# Binding a YqcC-like protein from Reinekea

The binder covers a surface of loops and helices on a YqcC-like domain-containing protein from Reinekea, where nonpolar side chains lie among charged ones. All structures and binding effects here come from computation rather than measurement.

Target sequence: MSQDVCHLLDQCQALMERQNQWQTIAPLPRKLMSTAPFMVDTLSFLEWFQWVYIARLRALIEAGQPLPQGALVAPYAEESLKADGAENPELIALIRQLDELI

Starting minibinder, 75 residues: SEEEKKELEKILKKLKENGNDKEIRAEAIKLLVRLMRKYPKETAEKMGNEGLANGNFTVEELIKAVETMLKIVSQ

Modelled complex:
Amino acid sequence: MSQDVCHLLDQCQALMERQNQWQTIAPLPRKLMSTAPFMVDTLSFLEWFQWVYIARLRALIEAGQPLPQGALVAPYAEESLKADGAENPELIALIRQLDELI
Amino acid sequence: SEEEKKELEKILKKLKENGNDKEIRAEAIKLLVRLMRKYPKETAEKMGNEGLANGNFTVEELIKAVETMLKIVSQ
């Protein structure tokens, strides 16, 4: 379970790196303090996915802590990327696999 | 808007009747995302939820979120 999730997270990062969408500079701390769902008021989907979702899952796995259950991120990803004109079927497919494991 | 209100009322009914259906939950999430992007200040003020930051969308969380958005669009 955790090893499969780690593999999928690595694939997401590698894909985003190949697409020049993986950031090396974190969003301002103020943006990460949002309480809105998905931090929609301060972050794009890709920023939330990298800096909040992937980062949290990796931290939990490294700490040996339980992962959240009932994830359903793919619809958010799909709708947000469509709205931004940045549809990404390959990334959505990976996120769907993550949703199935978590 | 009246159309937004109708969309939210329709999905709220679907969630209450068949909320365990993943397609219904996905439909609700897509509608919420579209409206949250349109009303970002009201969303930030009225819809805080740490569970959603973890990607968790229980039926109960979706129902509360739709009800809150319905209040936002009805102002």

The binder's second helix lies across the target's Leu72, Pro75 and Tyr76 and forms salt bridges with its Glu78, Asp84 and Glu100. Later binder segments meet the target's Thr35 to Asp41 loop and its Arg56. Each candidate is built from, and compared with, the best design so far. Edited residues always belong to the binder.

## The second helix and the turn after the fourth

Does lysine in place of Arg25, with isoleucine in place of Met36, strengthen the binder's hold?

Result: No, predicted binding gets weaker. Lys25 rests against the target's Leu72, and Ile36 keeps methionine's partners, Pro37 and Val40. However, binder Pro40 and Ala44 leave the target's Asp41, so the branched isoleucine may shift the neighboring helix.

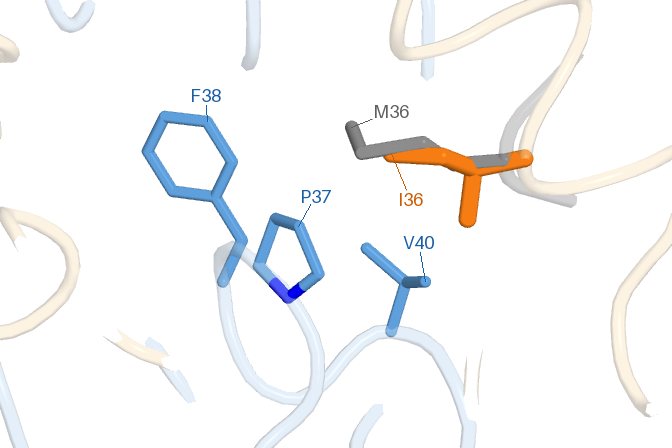
Isoleucine (orange) in place of Met36 (gray), with target Pro37, Phe38 and Val40 (blue). Each close-up shows one of several predicted models, with close polar atoms joined by dashes; a bond that most other predictions lack is treated as absent in the text.

Does tyrosine in place of Met36, with glutamate in place of Asn54, affect binding at all?

Result: Yes, it weakens modelled binding. Glu54 trades a hydrogen bond to the target's Arg56 for a salt bridge, but loses target Pro68, while Tyr36 loses target Val40. The new charge pair may not repay the lost packing.

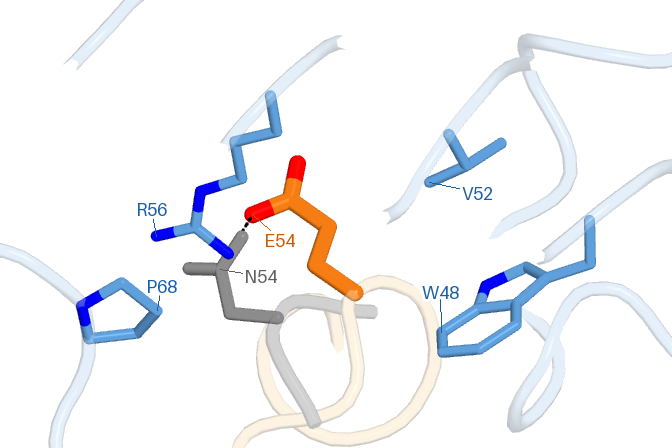
Glutamate in place of Asn54, with target Trp48, Val52, Arg56 and Pro68.

Should leucine in place of Ala26, with histidine in place of Phe57, count as a gain of binding?

Result: No, the predicted loss is large. Ala26 previously touched the target's Pro75, and Phe57 its Phe38. The candidate has no reliable modelled placement, so contacts cannot reveal whether added bulk or the more polar ring is responsible.

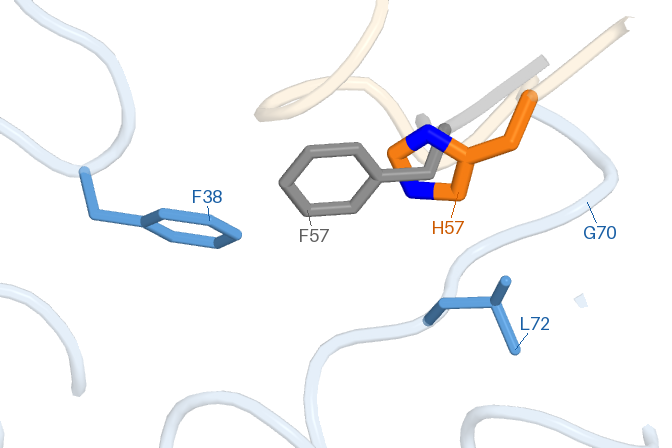
Histidine in place of Phe57, with target Phe38, Gly70 and Leu72.

Is methionine in place of Ala26, with tyrosine in place of Ile29, an improvement?

Result: No, it is a predicted step backward. Met26 moves from the target's Pro75 to its Leu72. Tyr29 hydrogen-bonds to that leucine's backbone but gives up target Tyr76. Together, the larger side chains may prevent the helix from seating closely.

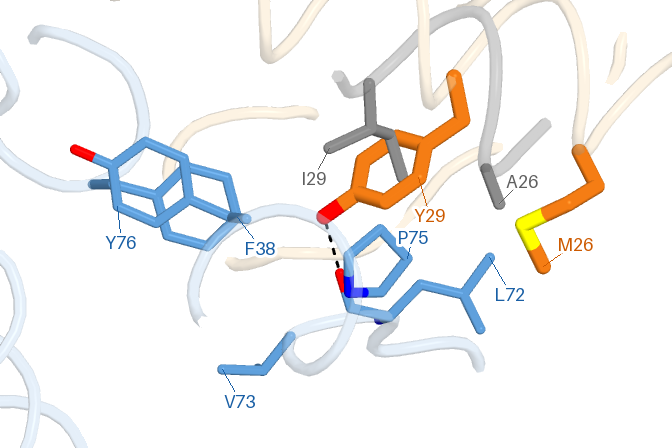
Tyrosine in place of Ile29 and methionine in place of Ala26, with target Leu72, Pro75 and Tyr76.

Does valine in place of Arg25, with serine in place of Gly55, tighten binding?

Result: No, computed binding stays roughly where it was. Val25 meets the target's Leu72, which arginine only grazed. Ser55 reaches target Trp48 but loses glycine's backbone hydrogen bond to Leu72. Gains and losses may cancel.

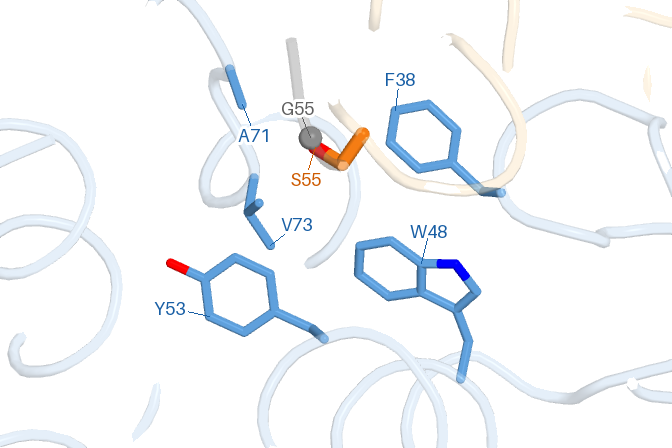
Serine in place of Gly55, with target Phe38, Trp48 and Tyr53.

Does serine in place of Ala26, with glutamate in place of Arg37, make any difference?

Result: Not really, the prediction is neutral. Ser26 stays on the target's Pro75. Glu37 loses the salt bridge to target Asp84 and only brushes Ser80 and Ala83, suggesting that this bridge is dispensable.

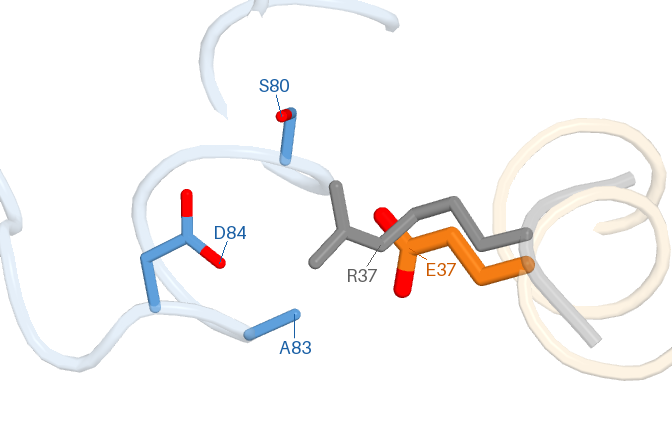
Glutamate in place of Arg37, with target Ser80, Ala83 and Asp84.

Is glutamate in place of Lys30, with alanine in place of Pro40, a gain-of-binding variant?

Result: No, it is expected to lose binding. Glu30 forfeits the salt bridge to the target's Glu78 and puts negative charge beside its Glu79, where repulsion is likely. Ala40 also loses proline's contact with target Asp41, so both edits may contribute.

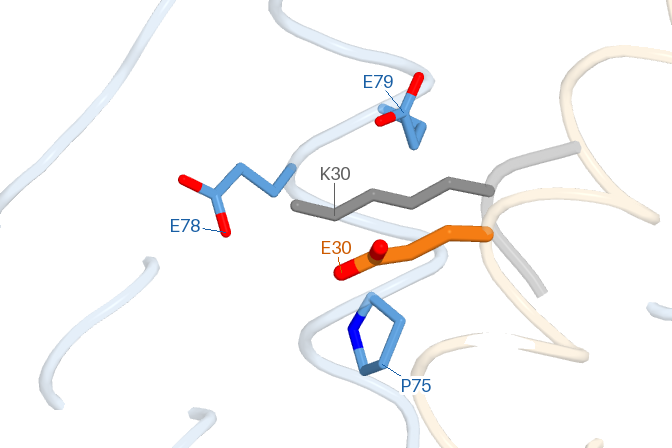
Glutamate in place of Lys30, with target Pro75, Glu78 and Glu79.

## Around the target's Arg56 and Pro75

Does isoleucine in place of Lys5, with leucine in place of Asn54, improve on the best design so far?

Result: Yes, it is a predicted improvement, and both edits carry forward. Leu54 lies against the target's Arg56 without asparagine's hydrogen bond or its contact with target Pro68. Binder Ile29 and Leu52 gain contacts with target Phe38. Leucine may suit arginine's hydrocarbon stem, although position 5, which stays off the target, could help through the fold.

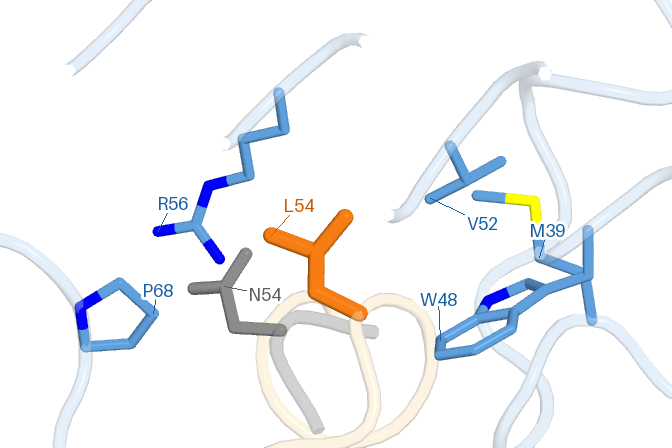
Leucine in place of Asn54, with target Trp48, Val52, Arg56 and Pro68.

Does glutamate in place of Ala26, with valine in place of Leu54, strengthen the hold?

Result: No, predicted binding is about the same. Glu26 adds packing on the target's Leu72 and a salt bridge to its Arg96, while Val54 keeps target Arg56 and adds Val52. Extra contacts bring no clear benefit here.

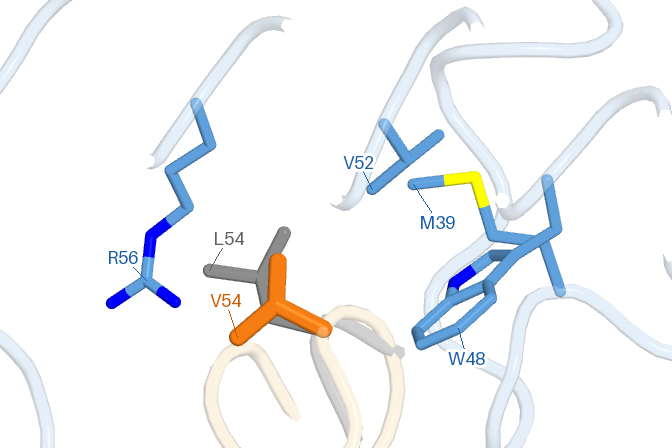
Valine in place of Leu54, with target Trp48, Val52 and Arg56.

Does lysine in place of Ala26, with threonine in place of Lys30, change binding?

Result: Yes, it weakens computed binding. Lys26 adds the target's Leu72, but the short Thr30 loses both target Pro75 and the bridge to Glu78. Lysine's reach and charge at position 30 probably matter, though the edits are not separated.

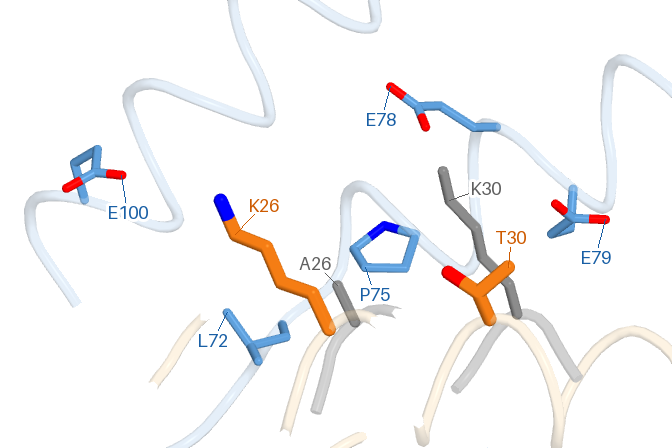
Threonine in place of Lys30 and lysine in place of Ala26, with target Leu72, Pro75, Glu78 and Glu79.

Should proline in place of Lys30, with methionine in place of Leu54, be considered a gain?

Result: No, modelled binding falls sharply. Met54 keeps the target's Arg56 and adds Val52. Pro30 loses the bridge to target Glu78, while binder Ala26 and Ile29 lose target Pro75 and Phe38, respectively. Proline cannot donate a backbone hydrogen bond and probably distorts this helix.

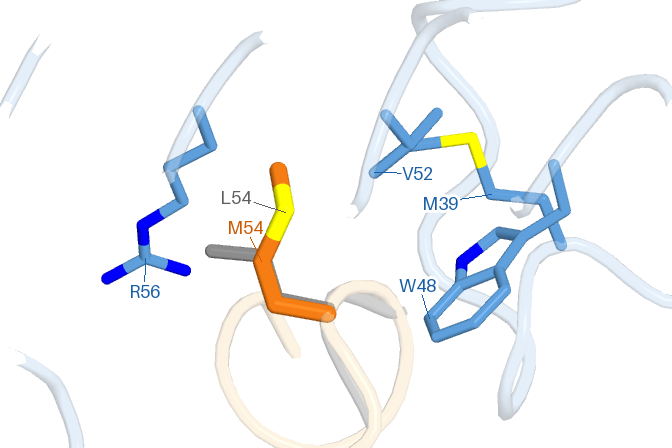
Methionine in place of Leu54, with target Trp48, Val52 and Arg56.

## The target's loops and neighboring helices

Is glutamine in place of Leu52, with isoleucine in place of Asn56, an improvement?

Result: Yes, a predicted improvement, and both edits are kept. Gln52 preserves leucine's packing on the target's Pro37 and backbone hydrogen bond to Phe38. Ile56 settles against target Pro68 and Ala71, which asparagine scarcely reached. That nonpolar match plausibly explains the gain.

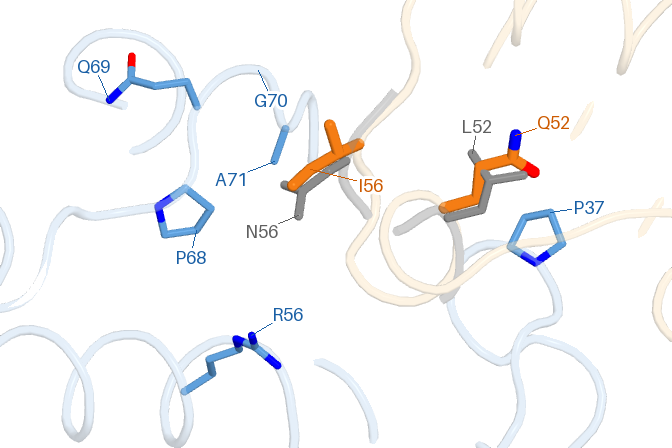
Glutamine in place of Leu52 and isoleucine in place of Asn56, with target Pro37, Pro68 and Ala71.

Does lysine in place of Val33, with phenylalanine in place of Arg37, tighten binding?

Result: No, predicted binding gets much weaker. Lys33 loses the target's Phe38 and brings charge beside its Tyr76, a setting that probably suits valine better. Phe37 gives up the bridge to target Asp84 without finding a steady partner.

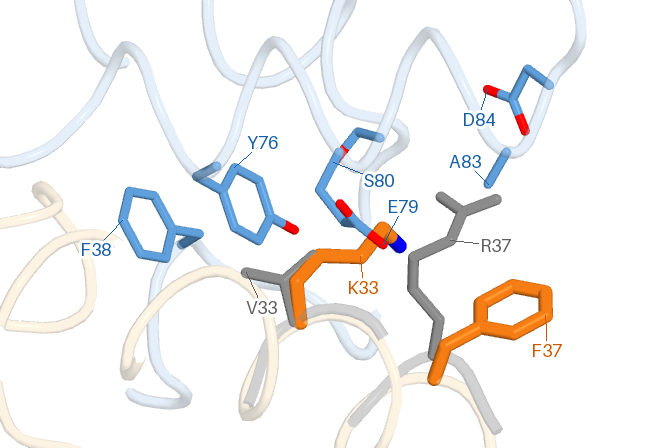
Lysine in place of Val33 and phenylalanine in place of Arg37, with target Phe38, Tyr76, Glu79 and Asp84.

Does serine in place of Ala26, with asparagine in place of Ile56, have any effect?

Result: Yes, it weakens expected binding. Ser26 still touches the target's Pro75, and Asn56 its Pro68 and Ala71, but binder Ile29 and Gln52 lose contacts with target Phe38. Since Ser26 appeared in a neutral candidate, losing isoleucine is the likelier cause.

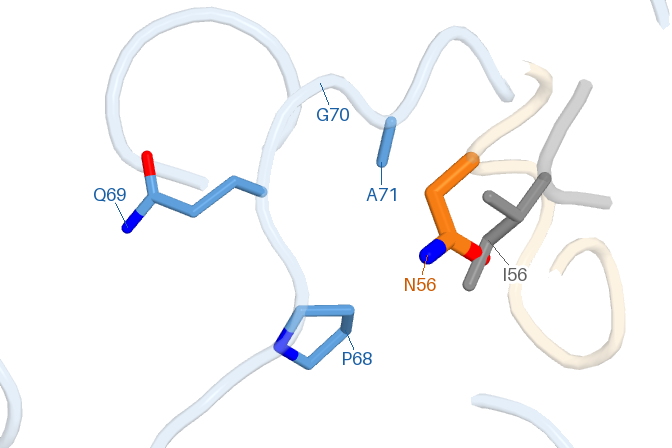
Asparagine in place of Ile56, with target Pro68, Gly70 and Ala71.

Is methionine in place of Ile11, with methionine in place of Leu54, a gain-of-binding variant?

Result: Yes, it gains predicted binding, and both edits are retained. The flexible Met54 keeps the target's Arg56 and reaches its Tyr53. Position 11 has no lasting target contact, though an indirect contribution is possible. This outcome also points to Pro30 as the problem in the earlier Met54 candidate.

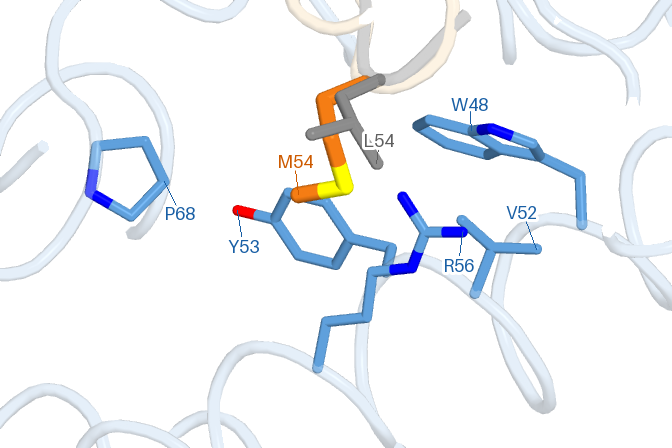
Methionine in place of Leu54, with target Val52, Tyr53 and Arg56.

Does serine in place of Ile29, with phenylalanine in place of Arg37, improve on the best design so far?

Result: No, it is a large predicted step backward. Ser29 keeps only the target's Pro75, losing Phe38, Leu72 and Tyr76. Phe37 exchanges the bridge to target Asp84 for packing on Val40, Tyr76, Glu79 and Ser80. Losing isoleucine's central packing probably costs heavily, although Phe37 may share the blame.

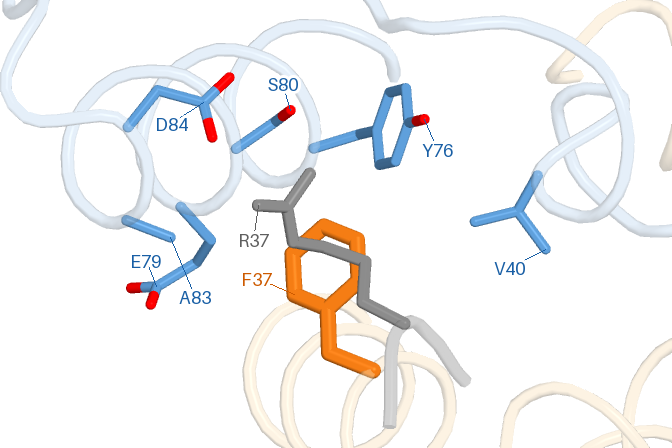
Phenylalanine in place of Arg37, with target Val40, Tyr76, Glu79 and Asp84.

## What this target wants

The best design overall carries Ile5, Met11, Gln52, Met54 and Ile56. It is predicted to bind far better than the start, with a confidently modelled interface.

Final sequence: SEEEIKELEKMLKKLKENGNDKEIRAEAIKLLVRLMRKYPKETAEKMGNEGQAMGIFTVEELIKAVETMLKIVSQ

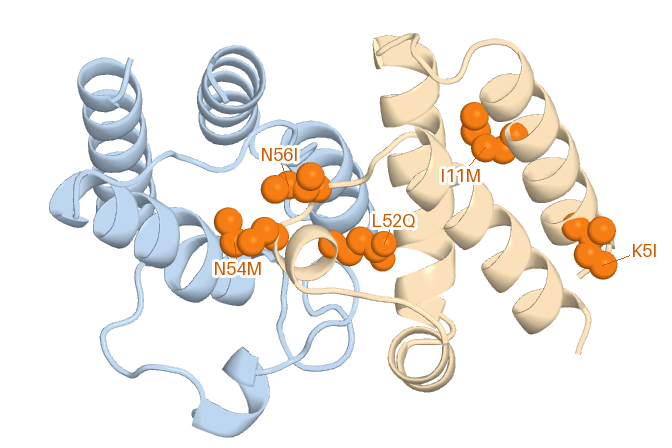
The final complex, with the target pale blue, the binder pale orange and side chains that differ from the start as orange spheres.

Because edits came in pairs, preferences at single positions remain inferences. The predictions favor medium-sized nonpolar side chains at the center, with binder Ile29 and Val33 against the target's Phe38 and Tyr76. They also favor a long, positive Lys30 beside target Glu78 and Glu79. Farther along, they favor methionine at binder position 54, against target Tyr53 and Arg56, and isoleucine at 56, against target Pro68 and Ala71. Binder Met36 and Phe57, both on target Pro37, appear worth keeping.

Binder position 26 tolerates alanine, serine or glutamate, and the Arg37 salt bridge seems optional. The predictions argue against proline, threonine or glutamate at binder position 30, serine or tyrosine at 29, lysine at 33 and phenylalanine at 37. Overall, they favor an intact second helix and close nonpolar packing over simply adding polar contacts.